# Designing a minibinder for thiamine-phosphate synthase

The target is an actinomycete thiamine-phosphate synthase, an enzyme of vitamin B1 biosynthesis. Its binding site combines helices and loops, with aspartates scattered among nonpolar side chains. A 77-residue minibinder meets this surface through its first two helices and the loop between them.

Target sequence: MTTEPATGHIDWSLYLVTDPDLGGGPDQVPTIVDAAVRGGVSVVQLRDKSADPTEFTARAATLARSLAGRVPLFVNDRVGAAIDLGLHLHIGQDDMPYRQARALLPDHLMIGLSVENGEHLEAVARDLRDGVRPPDVLGIGPVEQTSTKPDAAAPLGIVGVRRLASLARDLGIPSVAIGHVGLTNAADLVRTGVDGLCTVSAVMSATDPQASATALHTIITRTRQEILP

Starting binder sequence: MTAEAVLEILRRHPVSLSAARDLLVYVMKRIGDKDSPEYQAAEAINERLSRFGSTQRARIEIVEEEIARLRERRGRR

Co-folded model of the target and the binder:
């Protein structure tokens, strides 16, 4: 289900993070993303680790034009591109510190932050107590060990995701689950209480990205209905 | 935001290689003048990071060396 554009409300249900290598090259990314949005993707992040800065900024601009405001667009890691193009930013724990990124990014642009454990949530809580605006969304992961980050943090599993989602809710911050999210675990992840599911390969490497996005979105919607009394 | 402010951010904070290079490219665009010492310093850092900046220690060392070189060219103490 596609959310109407609304001031101050974001539909985090199905969040696509790109990987051009999985999608057959950087030139294919806008086509895959367009198909995925037609299928129900409600948030997109451009992640392109191998792109030179000038290439990244050009690709981000192209993708932003292709999306035409239909869903929010985040850029991974690339603070300069985010400022230059007026795009939202996502950062991980090994990227620029959150406080510094927040100070650099215009107030109207969102920042998402990856969190992997309770200590990361406590750092967010401490920032909030110090009067620092919190991240606009938390990416909770990895759910399972993934091939894209062989030296990544220990996987959380469903139990770990549920715990961190509860902490995020206590802080009033939306959360999405990331790190090996696809059709086989989508329902279980919705039941953890996250506000959305963040996927890469299930859509980026799909033969039919629109159909894959639709299948995931259907699972999310159906599972939410089953949870409601 | 000035070039010196960006270079100080890169000196003081742990920043990934891709984020550092991206911010340097942004600063070069803001400066515009390729003959300015600040543009040339940012360009040198970006080039050196692409070849030698695989560790945070190396990135900080590169930035500090180029800041020192920039200050020396401008006659600052």

Every structure here is computed, and every effect rests on a prediction of the interface rather than a measurement.

## The face of the second helix

What does Y26N do to binding? The binder's Tyr26, in the second helix, rests against the target's Gly80, Ile83 and Asp84. The substitution is predicted to impair binding severely relative to the starting design, and the variant cannot be placed reliably on the target. Asparagine is probably too short and polar to cover this patch.

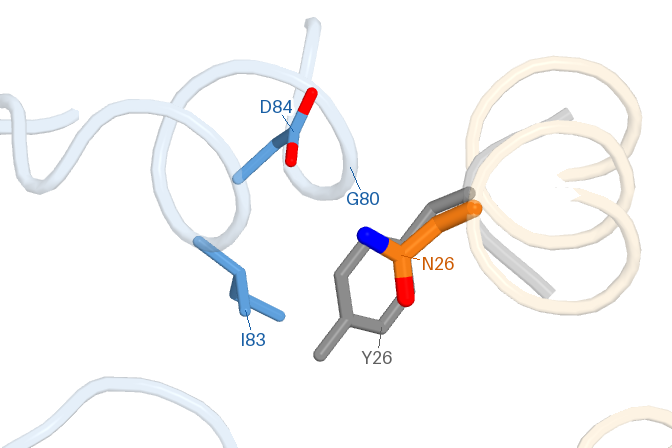
Y26N beside target Gly80, Ile83 and Asp84, with the old side chain gray, the new one orange and target residues blue. Throughout, dashed lines are the polar contacts of just the one model drawn; some don't hold up in repeat predictions, and the text doesn't count them.

Would you expect L23F to bind more or less strongly than the starting design? Leu23, in the same helix, only grazes the target's Gly80 and Met96. Predicted binding is weaker. Phenylalanine reaches target Met96 and Leu104, but binder Ile9 loses Leu104, and binder Ser16 and Ser18 lose their hydrogen bonds to target Asp77. The ring seems to make room for itself at its neighbours' expense.

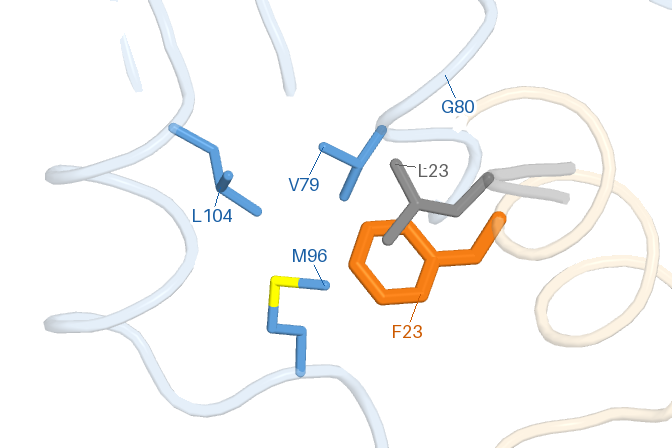
L23F with target Val79, Gly80, Met96 and Leu104.

Does R21L together with D22L strengthen modelled binding? Binder Arg21 lies against target Pro53, while binder Asp22 touches target Arg78 and Gly80 and hydrogen-bonds to the backbone of Val79, Gly80 and Ala81. No, predicted binding gets much weaker, with no dependable bound arrangement. A leucine side chain cannot form those hydrogen bonds, which may matter, although either substitution could be responsible.

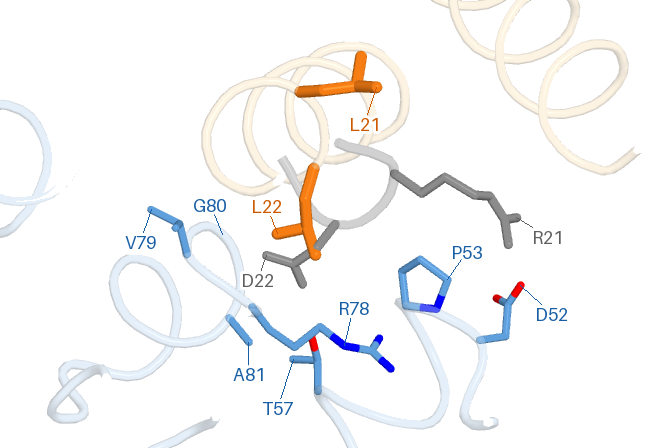
R21L and D22L laid onto the earlier design's pose, near target Pro53, Arg78, Val79, Gly80 and Ala81.

How do D22T and L23M alter recognition of the target? They replace that same backbone-binding aspartate and the leucine that skims target Gly80 and Met96. Modelled recognition worsens sharply, and the binder's position becomes uncertain. Threonine lacks aspartate's reach and charge, a plausible cause, though methionine may contribute. The starting design remains the best so far.

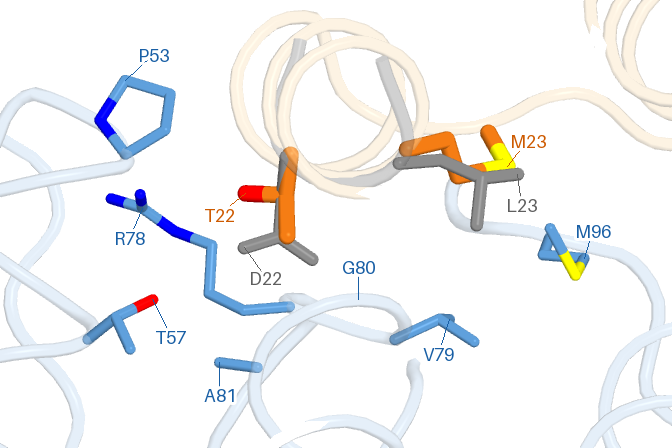
D22T and L23M superimposed on the earlier pose, near target Arg78, Gly80, Ala81 and Met96.

## The outer ends of the helix pair

Is A5R with Y26L a gain in computed affinity? Ala5, in the binder's first helix, has no consistent target contact, and Tyr26 covers target Gly80, Ile83 and Asp84. Yes, predicted affinity improves greatly, and both substitutions are carried forward. Leu26 covers the same patch, and Arg5 brushes target Ala103 and Leu104. The gain comes despite lost hydrogen bonds from binder His13 to target Gln100 and from binder Ser18 to target Asp77. Leucine may fit more comfortably, and arginine may suit an acidic target, but we cannot divide the credit.

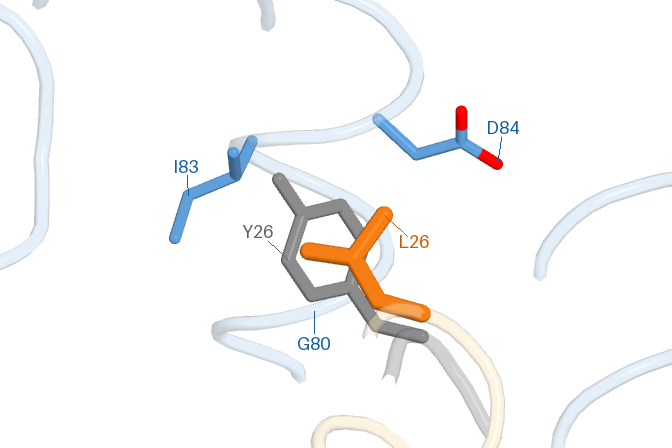
Y26L with target Gly80, Ile83 and Asp84.

How does a variant with R5A and R30Q stack up against the best design so far? Arg5 lightly touches target Ala103 and Leu104, and Arg30, in the second helix, just reaches target Ile83. It falls behind in predicted binding. Neither replacement keeps a steady contact. Binder Met1 leaves target Leu104, and binder Asp22 trades its bonds to the target backbone at Gly80 and Ala81 for a salt bridge with Arg78. Losing positive charge near an acidic surface may be the cost, at either position.

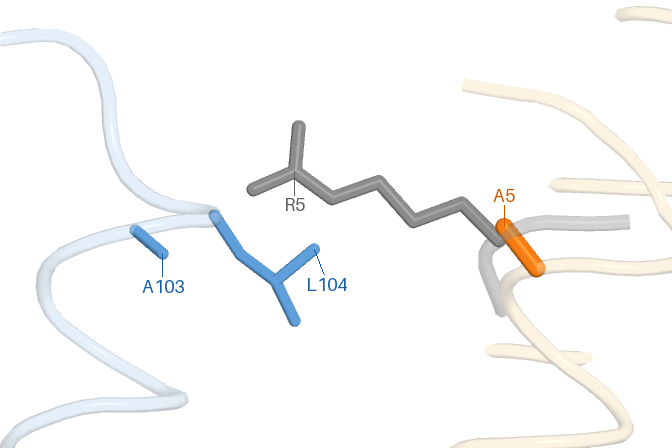
R5A with target Ala103 and Leu104.

What happens to binding with R5E and L26Y? Arg5 sits at the edge of target Ala103 and Leu104, and Leu26 lies on Gly80, Ile83 and Asp84. Computed binding is heavily impaired. Glu5 finds no stable partner, Tyr26 occupies its former patch, and the hydrogen bonds from binder His13 and Ser18 return. Notice that restoring hydrogen bonds need not improve a design. The added negative charge, the bulkier ring or both may outweigh them.

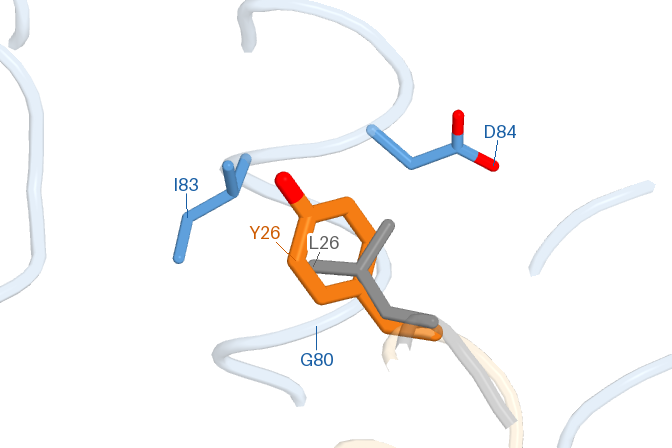
L26Y with target Gly80, Ile83 and Asp84.

## The connecting loop and its flanking helices

Suppose two colleagues disagree about I9L with S18Q: would you predict stronger binding or weaker? Ile9, in the first helix, contacts target Leu104, and Ser18, early in the second, contacts target Arg78. The prediction is stronger binding, so both join the best design so far. Leu9 adds target Met96, and Gln18 adds target Ala51 and Asp52. Binder Asp22 again exchanges backbone hydrogen bonds for a salt bridge with target Arg78. That exchange also occurred in a poorer variant, so the wider reach of one or both new residues is the likelier explanation.

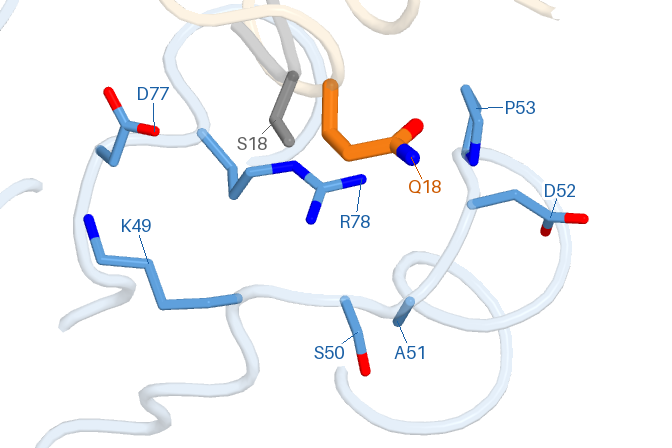
S18Q with target residues including Ala51, Asp52, Asp77 and Arg78.

Do R21Y and L26W tighten predicted binding? In the second helix, Arg21 rests on target Pro53, and Leu26 on target Ile83 and Asp84. No, binding is expected to be far weaker, and no trustworthy complex emerges. The large rings may crowd the interface, or the arginine's charge may be missed.

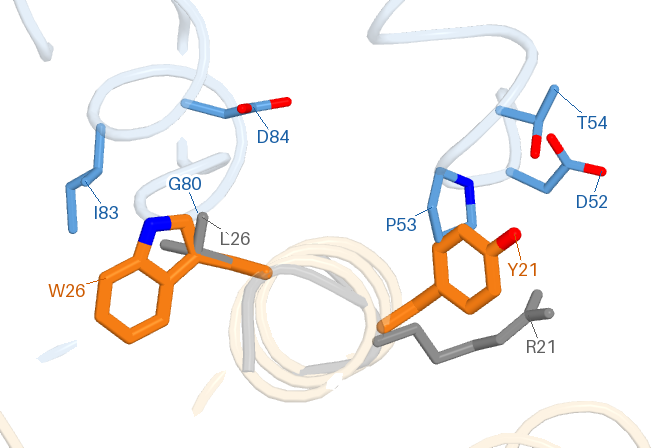
R21Y and L26W laid onto the earlier pose, near target Asp52, Pro53, Ile83 and Asp84.

How does R21L alone change recognition? Here only the arginine lying against target Pro53 is replaced. Predicted recognition becomes much worse. Leucine still contacts Pro53, and binder Gln18 merely loses target Ala51, so the contacts hardly explain a drop this large. Perhaps arginine's charge complements the nearby target Asp52. This also cautions us against blaming D22L alone for the earlier double-leucine result.

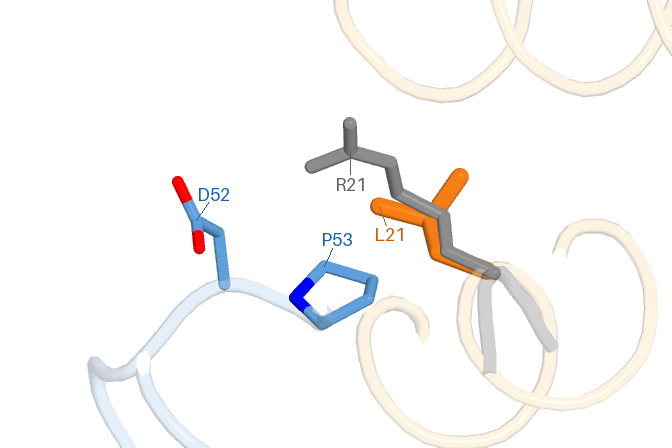
R21L with target Asp52 and Pro53.

Does the pair H13R and Q18G raise computed affinity? His13, in the binder's loop, lies against target Pro97 and Gln100, while Gln18 spans target Ala51, Asp52 and Arg78. No, predicted affinity falls steeply, and the binder has no reliable placement. Glycine removes the glutamine's contact surface and tends to destabilise helices, which could account for this, but Arg13 may share the blame.

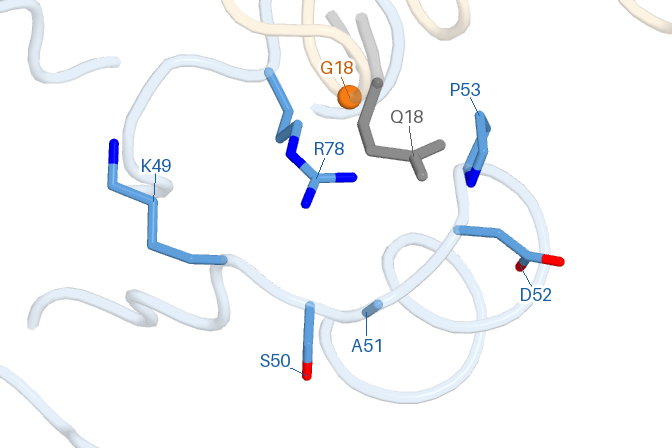
Q18G with target residues including Ala51, Asp52 and Arg78.

Where does H13G stand against the best design so far? It replaces the same loop histidine beside target Pro97 and Gln100. It comes out ahead in predicted binding and is kept. Gly13 itself scarcely meets those residues, but binder Pro14 now contacts target Asp94 and forms a backbone-to-backbone hydrogen bond with target Met96. Binder Leu9 gains target Gln100, while binder Leu23 loses target Gly80. Glycine's small size and backbone freedom probably let the loop settle closer to the target.

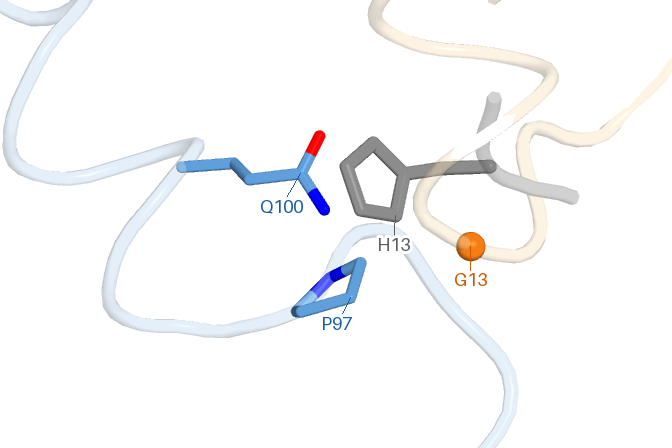
H13G with target Pro97 and Gln100.

What effect does A19D have on binding? Ala19, near the start of the second helix, makes only glancing contact with target Asp77 and Arg78. The substitution badly impairs predicted binding, leaving the bound arrangement uncertain. A larger, negative side chain beside Asp77 probably brings both crowding and repulsion.

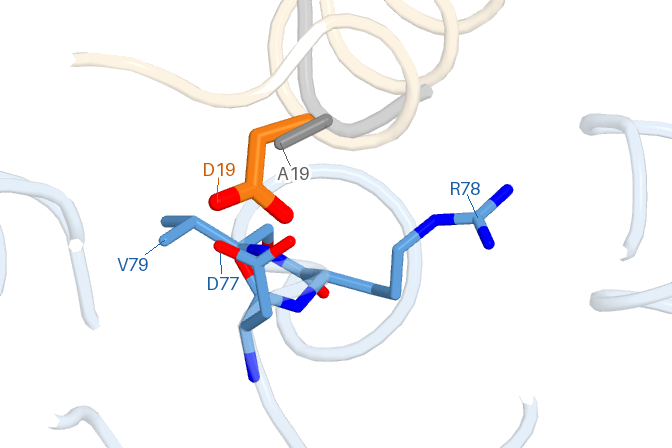
A19D superimposed on the earlier pose, near target Asp77, Arg78 and Val79.

## Around the target's aspartates

If a colleague asks whether L9M with K29S raises or lowers predicted binding, what would you say? Leu9 contacts target Gln100 and Leu104, and Lys29, in the second helix, forms a salt bridge with target Asp84. The variant is predicted to bind much more poorly. Met9 keeps the leucine's contacts and adds target Met96, but Ser29 hardly reaches Asp84. Binder Pro14 loses its backbone bond, and binder Asp22 swaps its salt bridge for backbone hydrogen bonds, while binder Arg21 gains a salt bridge with target Asp52. The missing lysine charge is a reasonable suspect, but methionine may also disturb the loop.

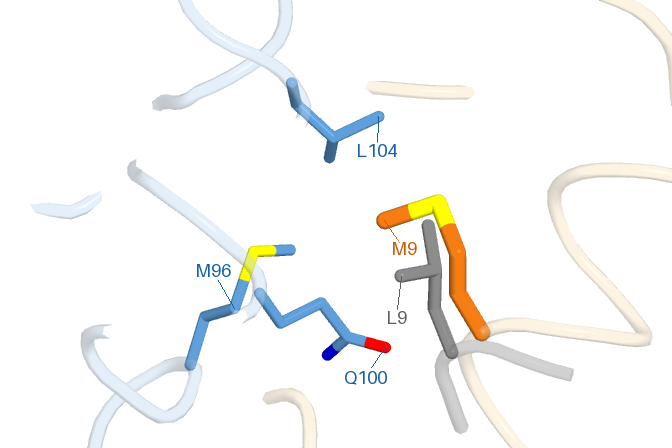
L9M with target Met96, Gln100 and Leu104.

Do P14D and R21K strengthen predicted binding? The loop's Pro14 touches target Asp94 and Pro97 and bonds to the backbone of Met96, while Arg21 rests on target Pro53. No, modelled binding weakens greatly, with no convincing placement. Lysine preserves the positive charge, so suspicion leans toward the aspartate, which removes proline's rigidity and puts an acid near target Asp94 and Asp95. The pairing leaves that unproven.

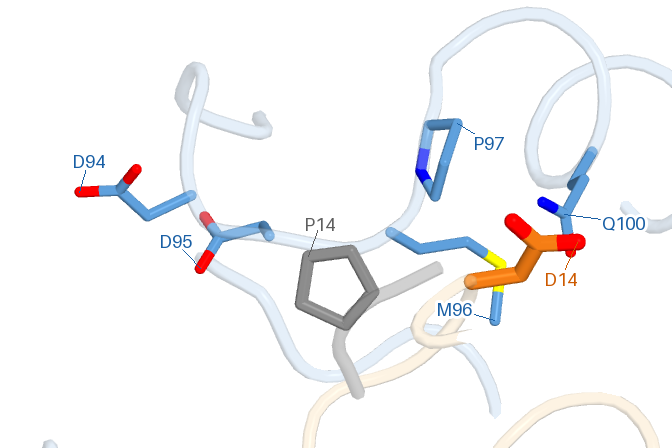
P14D laid onto the earlier pose, near target Asp94, Asp95, Met96 and Pro97.

How does L26E affect recognition? Leu26 sits against target Ile83 and Asp84. Recognition is predicted to worsen drastically. Glu26 brings its negative charge close to Asp84, so repulsion probably compounds the loss of a nonpolar partner for Ile83. As with asparagine, a polar side chain seems ill suited here.

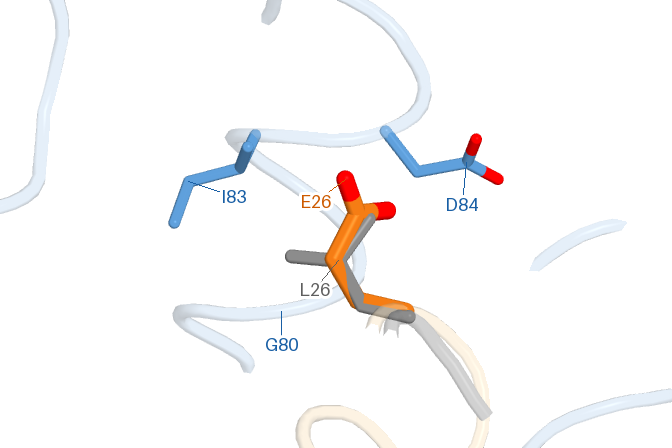
L26E with target Gly80, Ile83 and Asp84.

Is R5K with A19N a gain in predicted affinity? Arg5 grazes target Leu104, and Ala19 grazes target Asp77 and Arg78. No, computed affinity is reduced. Lys5 still only brushes Leu104. Asn19 hydrogen-bonds to target Asp95 and to the backbone of Asp77 and Val79, and binder Ser16 switches its hydrogen bonding from Asp77 to Asp95. Meanwhile binder Pro14 loses target Asp94, and binder Asp22 loses target Gly80. The new bonds may not repay the cost of burying a larger polar group and shifting its neighbours, though Lys5 could also contribute.

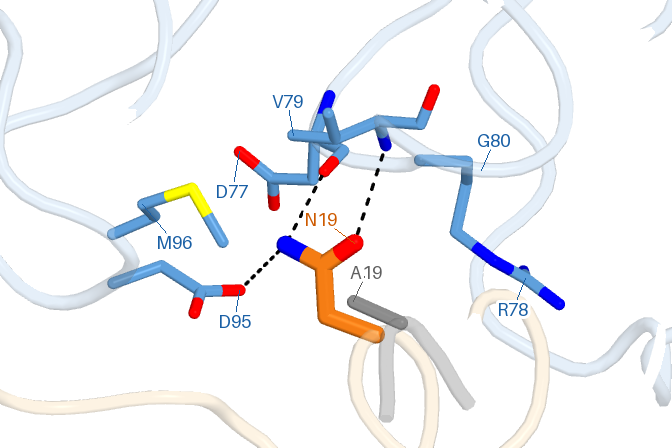
A19N with target residues including Asp77, Val79 and Asp95.

## The interface as a whole

The best design overall is the one completed by H13G. It carries A5R, I9L, H13G, S18Q and Y26L, has a confidently modelled interface, and is predicted to bind far better than the start.

Final binder sequence: MTAERVLELLRRGPVSLQAARDLLVLVMKRIGDKDSPEYQAAEAINERLSRFGSTQRARIEIVEEEIARLRERRGRR

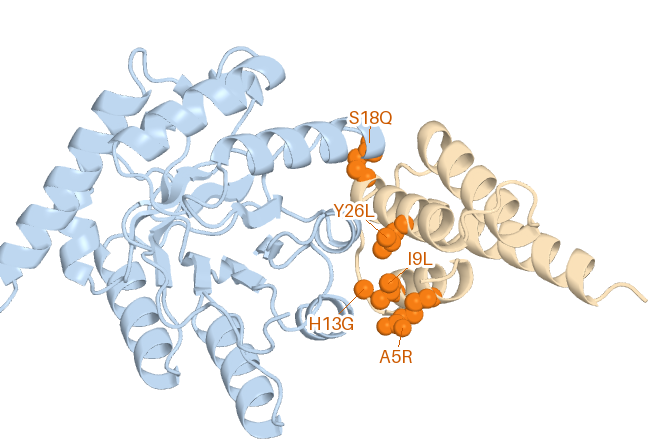
The final complex, with the target pale blue, the binder pale orange and side chains that differ from the start as orange spheres.

So what does this target want? Along the binder's second helix, the predictions favor nonpolar packing combined with complementary charge. Leu26 covers target Ile83 and Asp84, and Lys29 pairs with that aspartate. Binder Val25 and Arg21 lie on target Pro53, where leucine is a poor substitute for the arginine. Binder Asp22 forms a salt bridge with target Arg78, against which binder Gln18 also rests.

In the binder's loop, the predictions favor glycine at 13 beside Pro14, whose backbone bonds to target Met96, with binder Val15 also on Met96 and binder Ser16 bonded to target Asp77. In the first helix they favor Leu9 against target Gln100 and Leu104, and arginine at 5. The preferences at binder positions 5, 9, 14, 18, 22 and 29 are less certain, since they come only from paired substitutions.

The predictions argue against acids at binder positions 19 and 26, a short polar residue at 26, phenylalanine at 23, and probably any loss of positive charge facing the target's aspartates. They favor keeping position 19 small, and they reward added contacts only when the rest of the interface can accommodate them.